# Tuning a minibinder against a PIN domain protein

The target is a PIN domain-containing protein from *Sporolactobacillus terrae*, and the sequence used here may cover just one domain of it. The binding site is mostly helical, with hydrophobic side chains set among charged and polar ones, and loops alongside.

Target sequence: MKYKIIVDTNVFIHYFFDGDEASSYLIDHIDDFGRFLFSHNTIGELLYILKKISHEYQFTNEDIEDILHSAVDMFLYGKSVSTKLITVDELPVIRDPDDQMFVELAYAGNADYISSDDKRSGLFDLENAPFSCYTPKEFIKDKQ

The starting minibinder, 77 residues long: MEEEIKEAKDFLDLLLQAFVNAPDEEDPFNADNYSEEDVTEEALQKVENGEPLSEHDLIYIIVYYIFKINYLQELAQ

Folding the sequences together gives this model.
């Protein structure tokens, strides 16, 4: 079964920098669940944030290249979805405007799931959305 | 199509190396007044002209090539 899955930027951060078991299981075994969806904005933000956090952690350029190549491999393996044609006025609006790009992507790509650790963004509070939101722990427990 | 994908991937690798070495800038995706298409077109013009690329330029071009490769992969099956 192949679901269309959006993974929040923070879940990728926990994957790359914190060794989070649930995030790692989901991301390393994405083929057991489905396929990633990405947009221009989610790709760009993740690239920017991965480099920025790597500098804050004082990683070498070699380590940063390794992280970025891993992220790009995931982007290329996933599905790139343009949100250009989405009618913004018809989308639900969540509390955190920085995370609205995931709502846009979910509707543009017909996502089945969004996996996120941020219960305060408003993603988990959407009613009647055609997708479900789970933390990585909730997602892998339900699908194992 | 496979040669075109390989050429795009090879260039993407060069862009990533340049991106790692580029000086840090502020996040372009939270307060940018430019349309994504306009800023990407401007960055691609710099590549064509041989002009230096900023960190933001590199992000826009990298995203462009990821979409391009993804599209080419769909055409190839």
């Amino acid at each position: 079964m192949k679901y269309k899955i959006i993974v929040d930027t923070n879940v990728f951060i926990h994957y790359f920098f914190d060794g989070d078991e649930a995030s790692s299981y989901l991301i390393d075994h994405i083929d057991d669940f489905g396929r990633f969806l990405f947009s221009h904005n989610t790709i760009g933000e993740l690239l920017y944030i991965l480099k920025k956090i790597s500098h804050e952690y004082q990683f070498t350029n070699e380590d940063i290249e390794d992280i970025l190549h891993s992220a790009v491999d995931m982007f290329l393996y996933g599905k790139s979805v343009s949100t250009k044609l989405i009618t913004v006025d018809e989308l639900p609006v969540i509390r955190d405007p920085d995370d609205q790009m995931f709502v846009e992507l979910a509707y543009a790509g017909n996502a089945d799931y969004i996996s996120s650790d941020d219960k305060r963004s408003g993603l988990f509070d959407l009613e009647n959305a055609p997708f479900s939101c789970y933390t990585p722990k909730e997602f892998i427990k339900d699908k194992q | 199509m496979e040669e075109e994908i390989k050429e795009a991937k090879d260039f993407l690798d060069l862009l990533l190396q340049a991106f790692v070495n580029a000086p840090d800038e502020e996040d372009p995706f939270n307060a940018d007044n430019y349309s994504e298409e306009d800023v990407t077109e401007e960055a691609l013009q710099k590549v064509e002209n041989g002009e230096p690329l900023s960190e933001h330029d590199l992000i826009y071009i990298i995203v462009y090539y990821i979409f391009k490769i993804n599209y080419l992969q769909e055409l190839a099956q």

All structures and outcomes here are computed predictions, not experimental measurements.

At the outset, the binder's helix 1 lays L12, L16, F19 and V20 across a target surface that includes L47, I64, L68 and V72. A long binder loop passes the target's H40, Y48 and K51. Helix 3 brings I59, I62, V63, I66 and F67 to the area around the target's I43, L47 and F75. This starting design counts as the best design so far, and every mutation below is in the binder.

## The long loop and the two contact helices

Is N30->H predicted to be an improvement or a regression in binding? Neither; it performs on par with the start. In the loop, asparagine only grazes the target's D98, while histidine rests against it and forms a hydrogen bond. That bond may do little more than replace one with water.

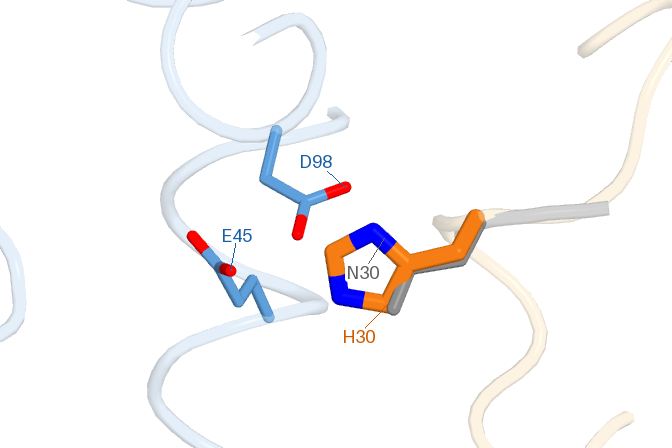
N30->H near the target's E45 and D98, with the old side chain in gray, the new one in orange and target residues in blue. Dashes in these pictures mark polar contacts in a single prediction; some don't hold up in repeat predictions, and the text doesn't count them.

Is the V20->K and I59->T variant predicted to improve on the best design so far? No, they are roughly equal. On helix 1, lysine gains a salt bridge to the target's E65 but gives up valine's contact with N61. On helix 3, the smaller threonine still meets the target's G44 but no longer reaches Y48. The gains and losses may cancel.

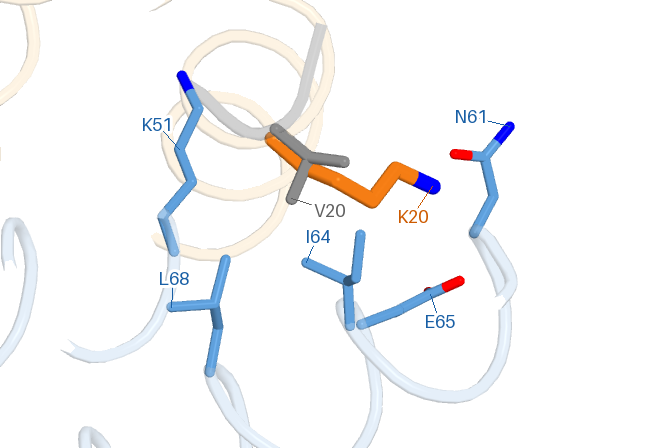
V20->K among the target's N61, I64, E65 and L68.

Is D24->G with F67->L an upgrade for predicted binding? No, it's a sideways move. Glycine removes the loop's salt bridge to the target's K51 and its hydrogen bond to H55. On helix 3, leucine keeps the target's H40 and I43 and picks up F38, but leaves S39 and the stretch from S80 to S82. Neither original side chain appears essential.

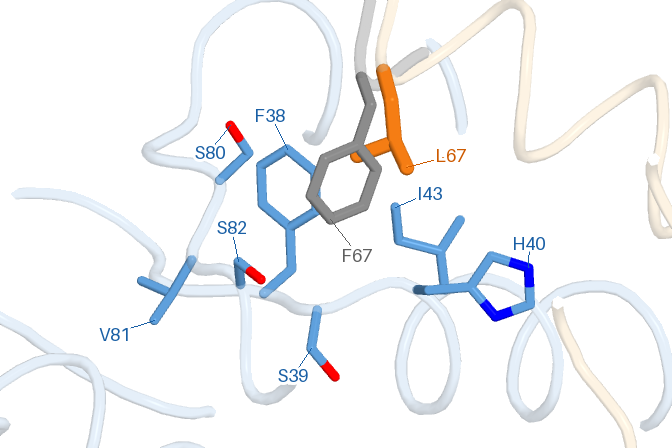
F67->L with the target's F38, H40, I43, S80, V81 and S82.

Would Q17->K with F19->L be a step backward for this binder? No, the prediction is more like standing still. Both sit on helix 1. Lysine turns a glancing approach to the target's E65 into a salt bridge, while leucine holds on to the target's K51 and L68 but falls short of L47. The pairing hides what either does alone.

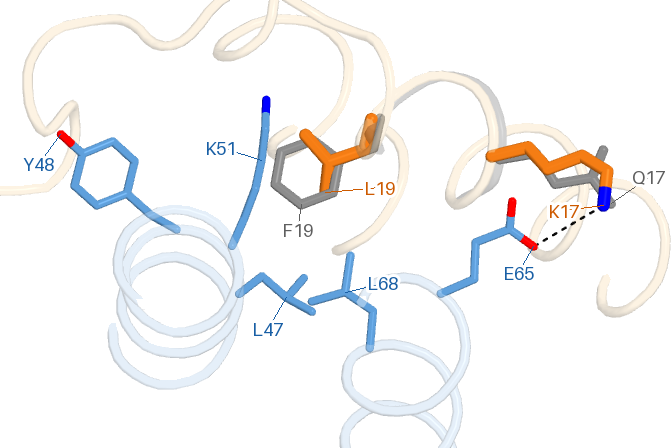
F19->L and Q17->K beside the target's L47, K51, E65 and L68.

Is the computed effect of V63->I on affinity positive, negative or null? Null. This helix 3 valine sits against the target's H40 and I43, and isoleucine's extra carbon extends to G44. Meanwhile the binder's E25 and D27 lose their backbone hydrogen bonds to the target's Y48, possibly offsetting the fuller fit.

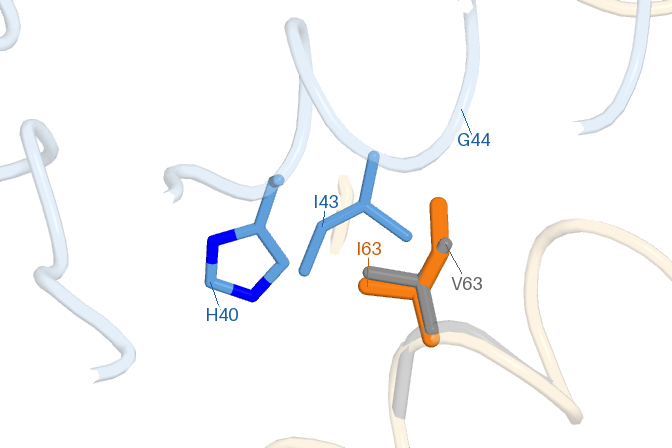
V63->I against the target's H40, I43 and G44.

Is the K9->R and L16->M variant modelled as a tighter or a looser binder? Neither; its predicted affinity matches the best design so far. On helix 1, a lysine that hardly reaches the target becomes an arginine with a salt bridge to the target's D73. Methionine keeps leucine's contacts with the target's H69 and V72 and adds L68. Both new side chains are flexible, so the cost of holding them still may absorb any gain.

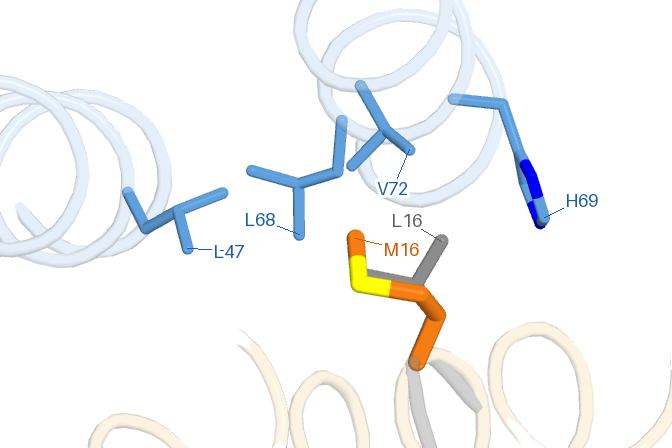
L16->M facing the target's L68, H69 and V72.

Do V20->L and V63->M bring an improvement or a regression? Neither, as predicted binding stays on par. Leucine meets the same target residues as the valine it replaces (N61, I64 and E65), and methionine likewise stays on the target's H40 and I43. The added bulk finds no new partners, and some hydrogen bonds to the target's N61 and Y48 disappear.

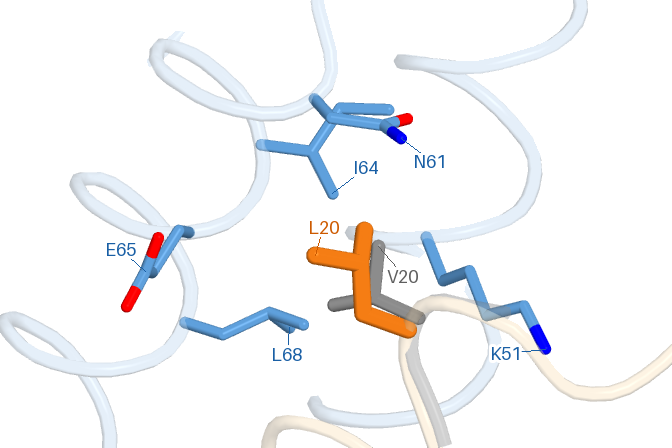
V20->L next to the target's N61, I64 and E65.

## The far end of helix 3

Is E74->D expected to improve on the best design so far? No, it comes out roughly equal. Aspartate is one carbon shorter than glutamate but keeps the negative charge and the salt bridge to the target's K79, which probably explains why so little changes.

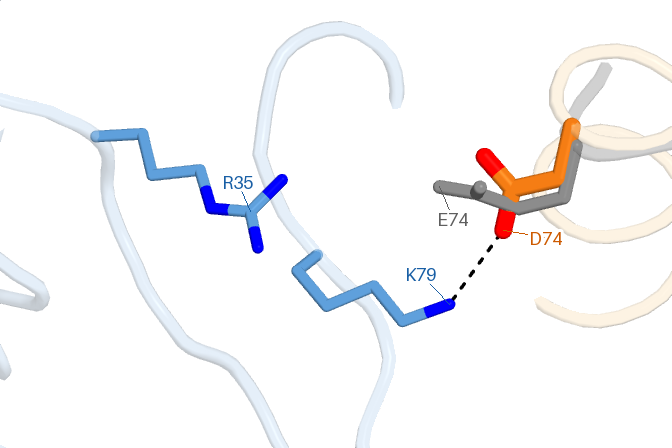
E74->D near the target's R35 and K79.

Is F67->L on its own an upgrade? No, it's a sideways move in predicted binding. Leucine again swaps the ring's contacts with the target's S39, S80, V81 and S82 for one with F38, keeping H40 and I43. A medium-sized hydrophobic side chain seems to be enough here.

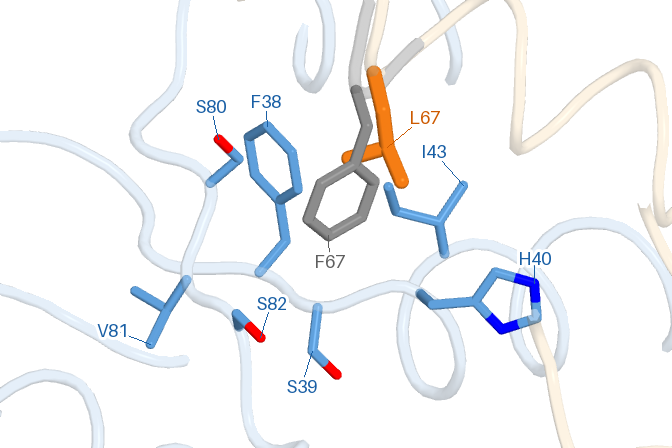
F67->L amid the target's F38, S39, H40, I43, S80, V81 and S82.

## Helix 1 and the polar edges

Would V20->I be a step backward? No, predicted binding stands still. Isoleucine retains valine's contacts with the target's N61, I64 and E65 and also reaches L68. That looks like a useful hydrophobic addition, and the contacts don't explain why it brings no benefit.

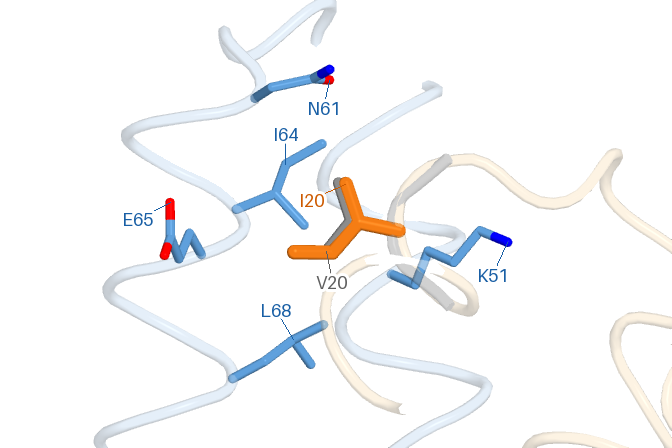
V20->I alongside the target's N61, I64, E65 and L68.

Is the effect of F19->Y with E37->F on modelled affinity positive, negative or null? It is null. Tyrosine preserves phenylalanine's fit against the target's L47, K51 and L68 and adds a hydrogen bond to the L47 backbone. In the loop, replacing glutamate removes a salt bridge to the target's K84, which the new ring scarcely meets. One polar interaction may be making up for another.

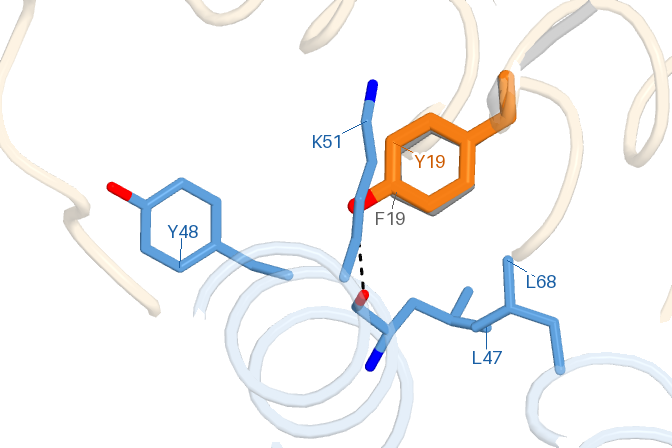
F19->Y with the target's L47, Y48, K51 and L68.

Does F19->M make a tighter or a looser binder? Neither; computed affinity is about the same. Methionine covers the target's L47, K51 and L68 as phenylalanine does, and the backbone hydrogen bond to K51 survives. This suggests that the position has no particular need for an aromatic ring.

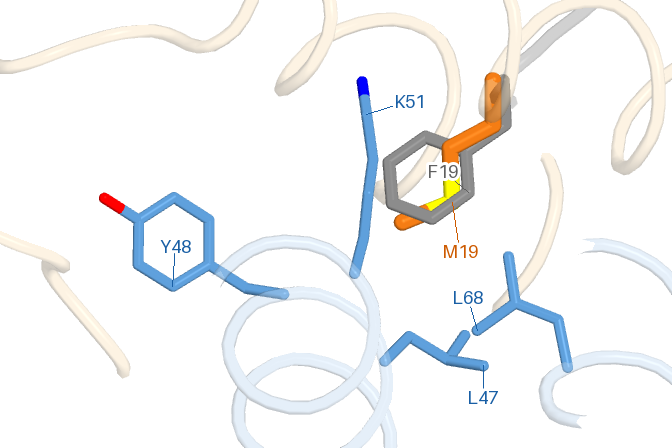
F19->M among the target's L47, Y48, K51 and L68.

Is E37->K with N70->R an improvement or a regression? Neither; it is predicted to perform on par. Reversing the loop residue's charge breaks its salt bridge to the target's K84. On helix 3, asparagine bonds to the target backbone at G78 and S80, whereas arginine bonds at L76 and G78 and comes near the target's similarly charged R35. These edges seem to tolerate some rearrangement.

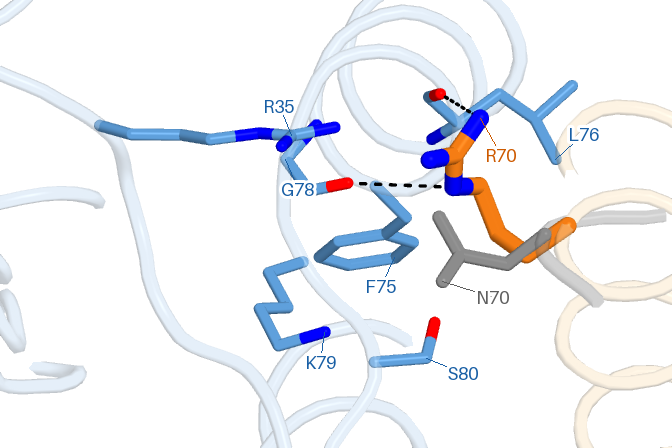
N70->R near the target's R35, L76, G78 and S80.

Is the L12->Y and E37->A variant predicted to improve on the best design so far? No, it is a step backward. On helix 1, tyrosine keeps leucine's contact with the target's V72 and adds a hydrogen bond to H69. Its neighbors shift, however: the binder's D13 loses the target's H69, and the binder's L16 trades V72 for L68. Alanine gives up the salt bridge to the target's K84.

Other variants lose that bridge without a net penalty, so crowding by tyrosine is a plausible explanation, but neither mutation is tested alone.

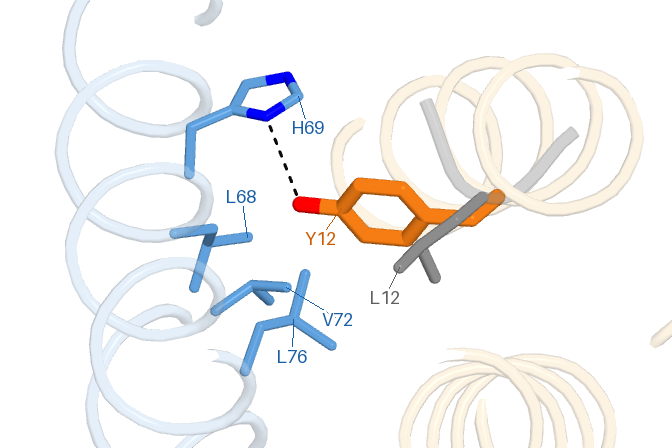
L12->Y beside the target's L68, H69, V72 and L76.

## Around the target's Y48 and K51, and along helix 1

Is K9->H with E55->M an upgrade for binding? No, the prediction is a sideways move. Histidine, like lysine, only skims the target's L76. On helix 3, methionine replaces a salt bridge to the target's K51 with nonpolar contact against K51 and Y48. Lysine has a hydrocarbon stem beneath its charged tip, which may let it accept either kind of partner.

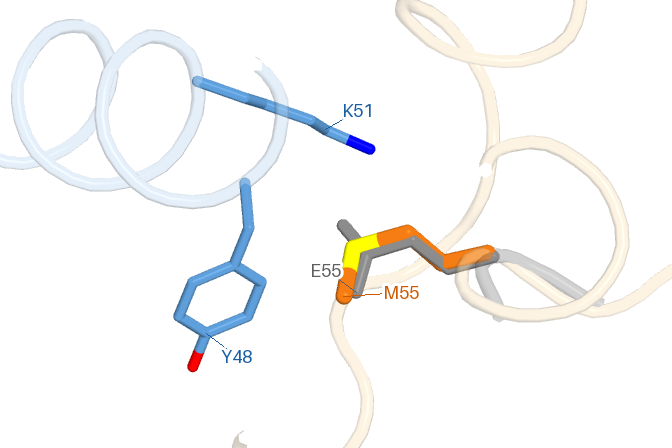
E55->M against the target's Y48 and K51.

Would F29->R set this binder back? No, it is expected to stay about level. The loop's phenylalanine lies across the target's N41, G44 and E45. Arginine remains against E45 and hydrogen bonds to the N41 backbone, apparently a fair exchange on this rather polar patch.

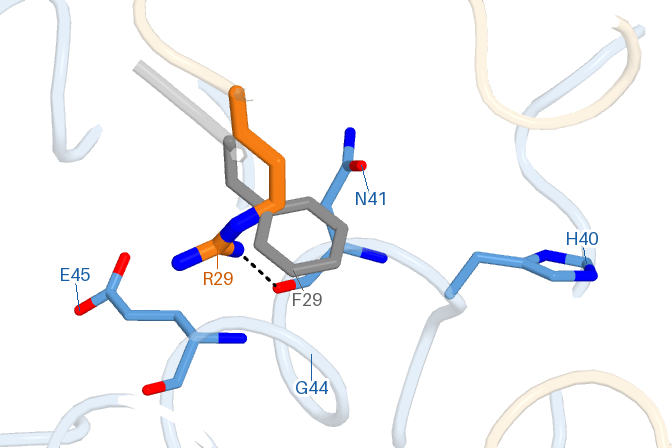
F29->R by the target's H40, N41, G44 and E45.

Is the effect of L16->I with D24->L on predicted affinity positive, negative or null? Positive, and this variant becomes the best design so far. On helix 1, isoleucine keeps the target's H69 and V72 and adds L68. In the loop, leucine abandons aspartate's salt bridge to the target's K51 and hydrogen bond to H55, and nestles against both instead. The loop also resettles: the binder's A31 gains a backbone hydrogen bond to the target's N41, while E25 and D27 lose theirs to the target's Y48.

Covering the lysine stem and histidine ring may be worth more than polar bonds that compete with water, and isoleucine's branching may fit its patch better. Because the mutations arrive together, neither can claim the credit. Both are carried forward.

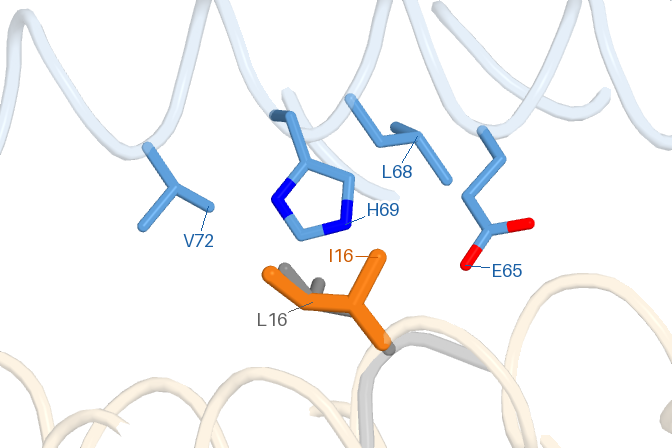
L16->I facing the target's E65, L68, H69 and V72.

Added to this new design, does F19->L give a tighter or a looser binder? Tighter, by prediction, so it joins the best design so far. Leucine loses phenylalanine's contact with the target's L47 but keeps L68 and K51, including the backbone hydrogen bond. Nearby, the backbones of the binder's E25 and E26 now bond to the target's Y48, while the binder's I16 lets go of L68.

A smaller side chain may give the loop room to settle. Yet the same mutation made no difference when paired with Q17->K in the starting design, so its benefit may depend on I16 and L24, or may have been masked by that lysine.

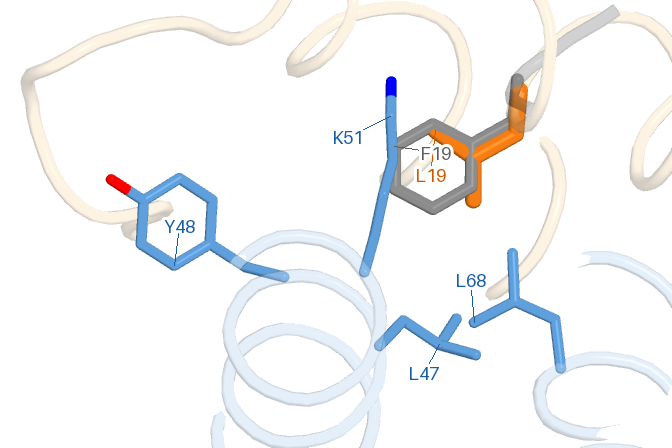
F19->L with the target's L47, Y48, K51 and L68.

Is K9->R with E26->F an improvement or a regression over the best design so far? A regression in predicted binding, and neither mutation is kept. This time arginine only brushes the target's D73 and L76, forming no salt bridge. With phenylalanine at position 26, the backbone hydrogen bond to the target's Y48 goes, and the binder's A31 loses its bond to the target's N41. Phenylalanine has the same backbone groups as glutamate, so these losses suggest a shifted loop, though the pairing leaves the cause open.

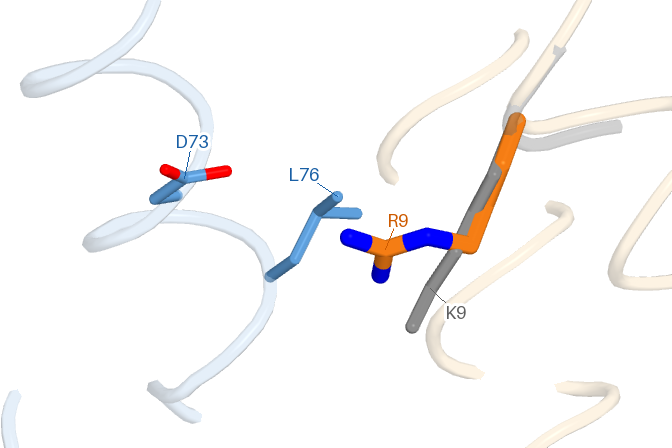
K9->R near the target's D73 and L76.

## The interface as a whole

The best design overall carries L16->I, F19->L and D24->L. It is predicted to bind better than the start, and its interface is modelled with confidence.

Final sequence: MEEEIKEAKDFLDLLIQALVNAPLEEDPFNADNYSEEDVTEEALQKVENGEPLSEHDLIYIIVYYIFKINYLQELAQ

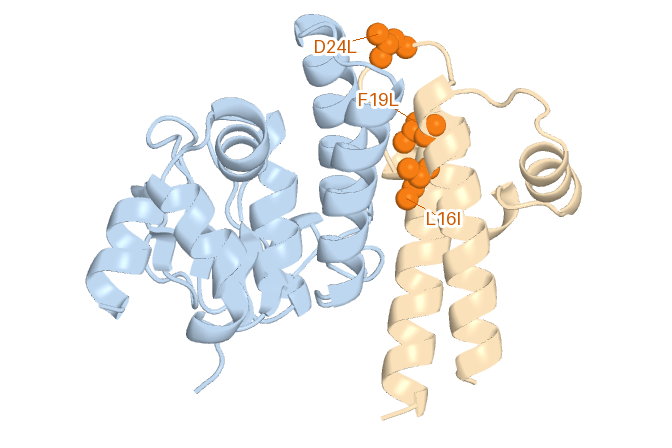
The whole final complex, with the target in pale blue, the binder in pale orange and the side chains changed by L16->I, F19->L and D24->L as orange spheres.

So what does this target want from a binder? The predictions favor two hydrophobic helical faces. On helix 1, the binder's L12, I16, L19 and V20 cover the target's L76, V72, L68 and I64 with modest aliphatic side chains. On helix 3, the binder's I59, I62, V63, I66, F67 and I69 cover the area around the target's H40, I43, L47 and L76. Other hydrophobic residues serve about equally well at binder positions 20, 63 and 67.

Beside the target's K51 and H55, the favored combination puts leucine at binder position 24, together with isoleucine at 16 and leucine at 19. It also has the loop backbone hydrogen bonded to the target's Y48 and N41. At the far edge, the binder's N70 bonds to target backbone, and either acidic residue at position 74 can pair with the target's K79.

The predictions give little reason to chase extra salt bridges or side-chain hydrogen bonds around the rim. The combinations to avoid are L12->Y with E37->A, and K9->R with E26->F. Each introduces a large aromatic ring and disturbs neighboring contacts, which argues for caution with bulk at binder positions 12 and 26, even though neither ring is shown to be the cause.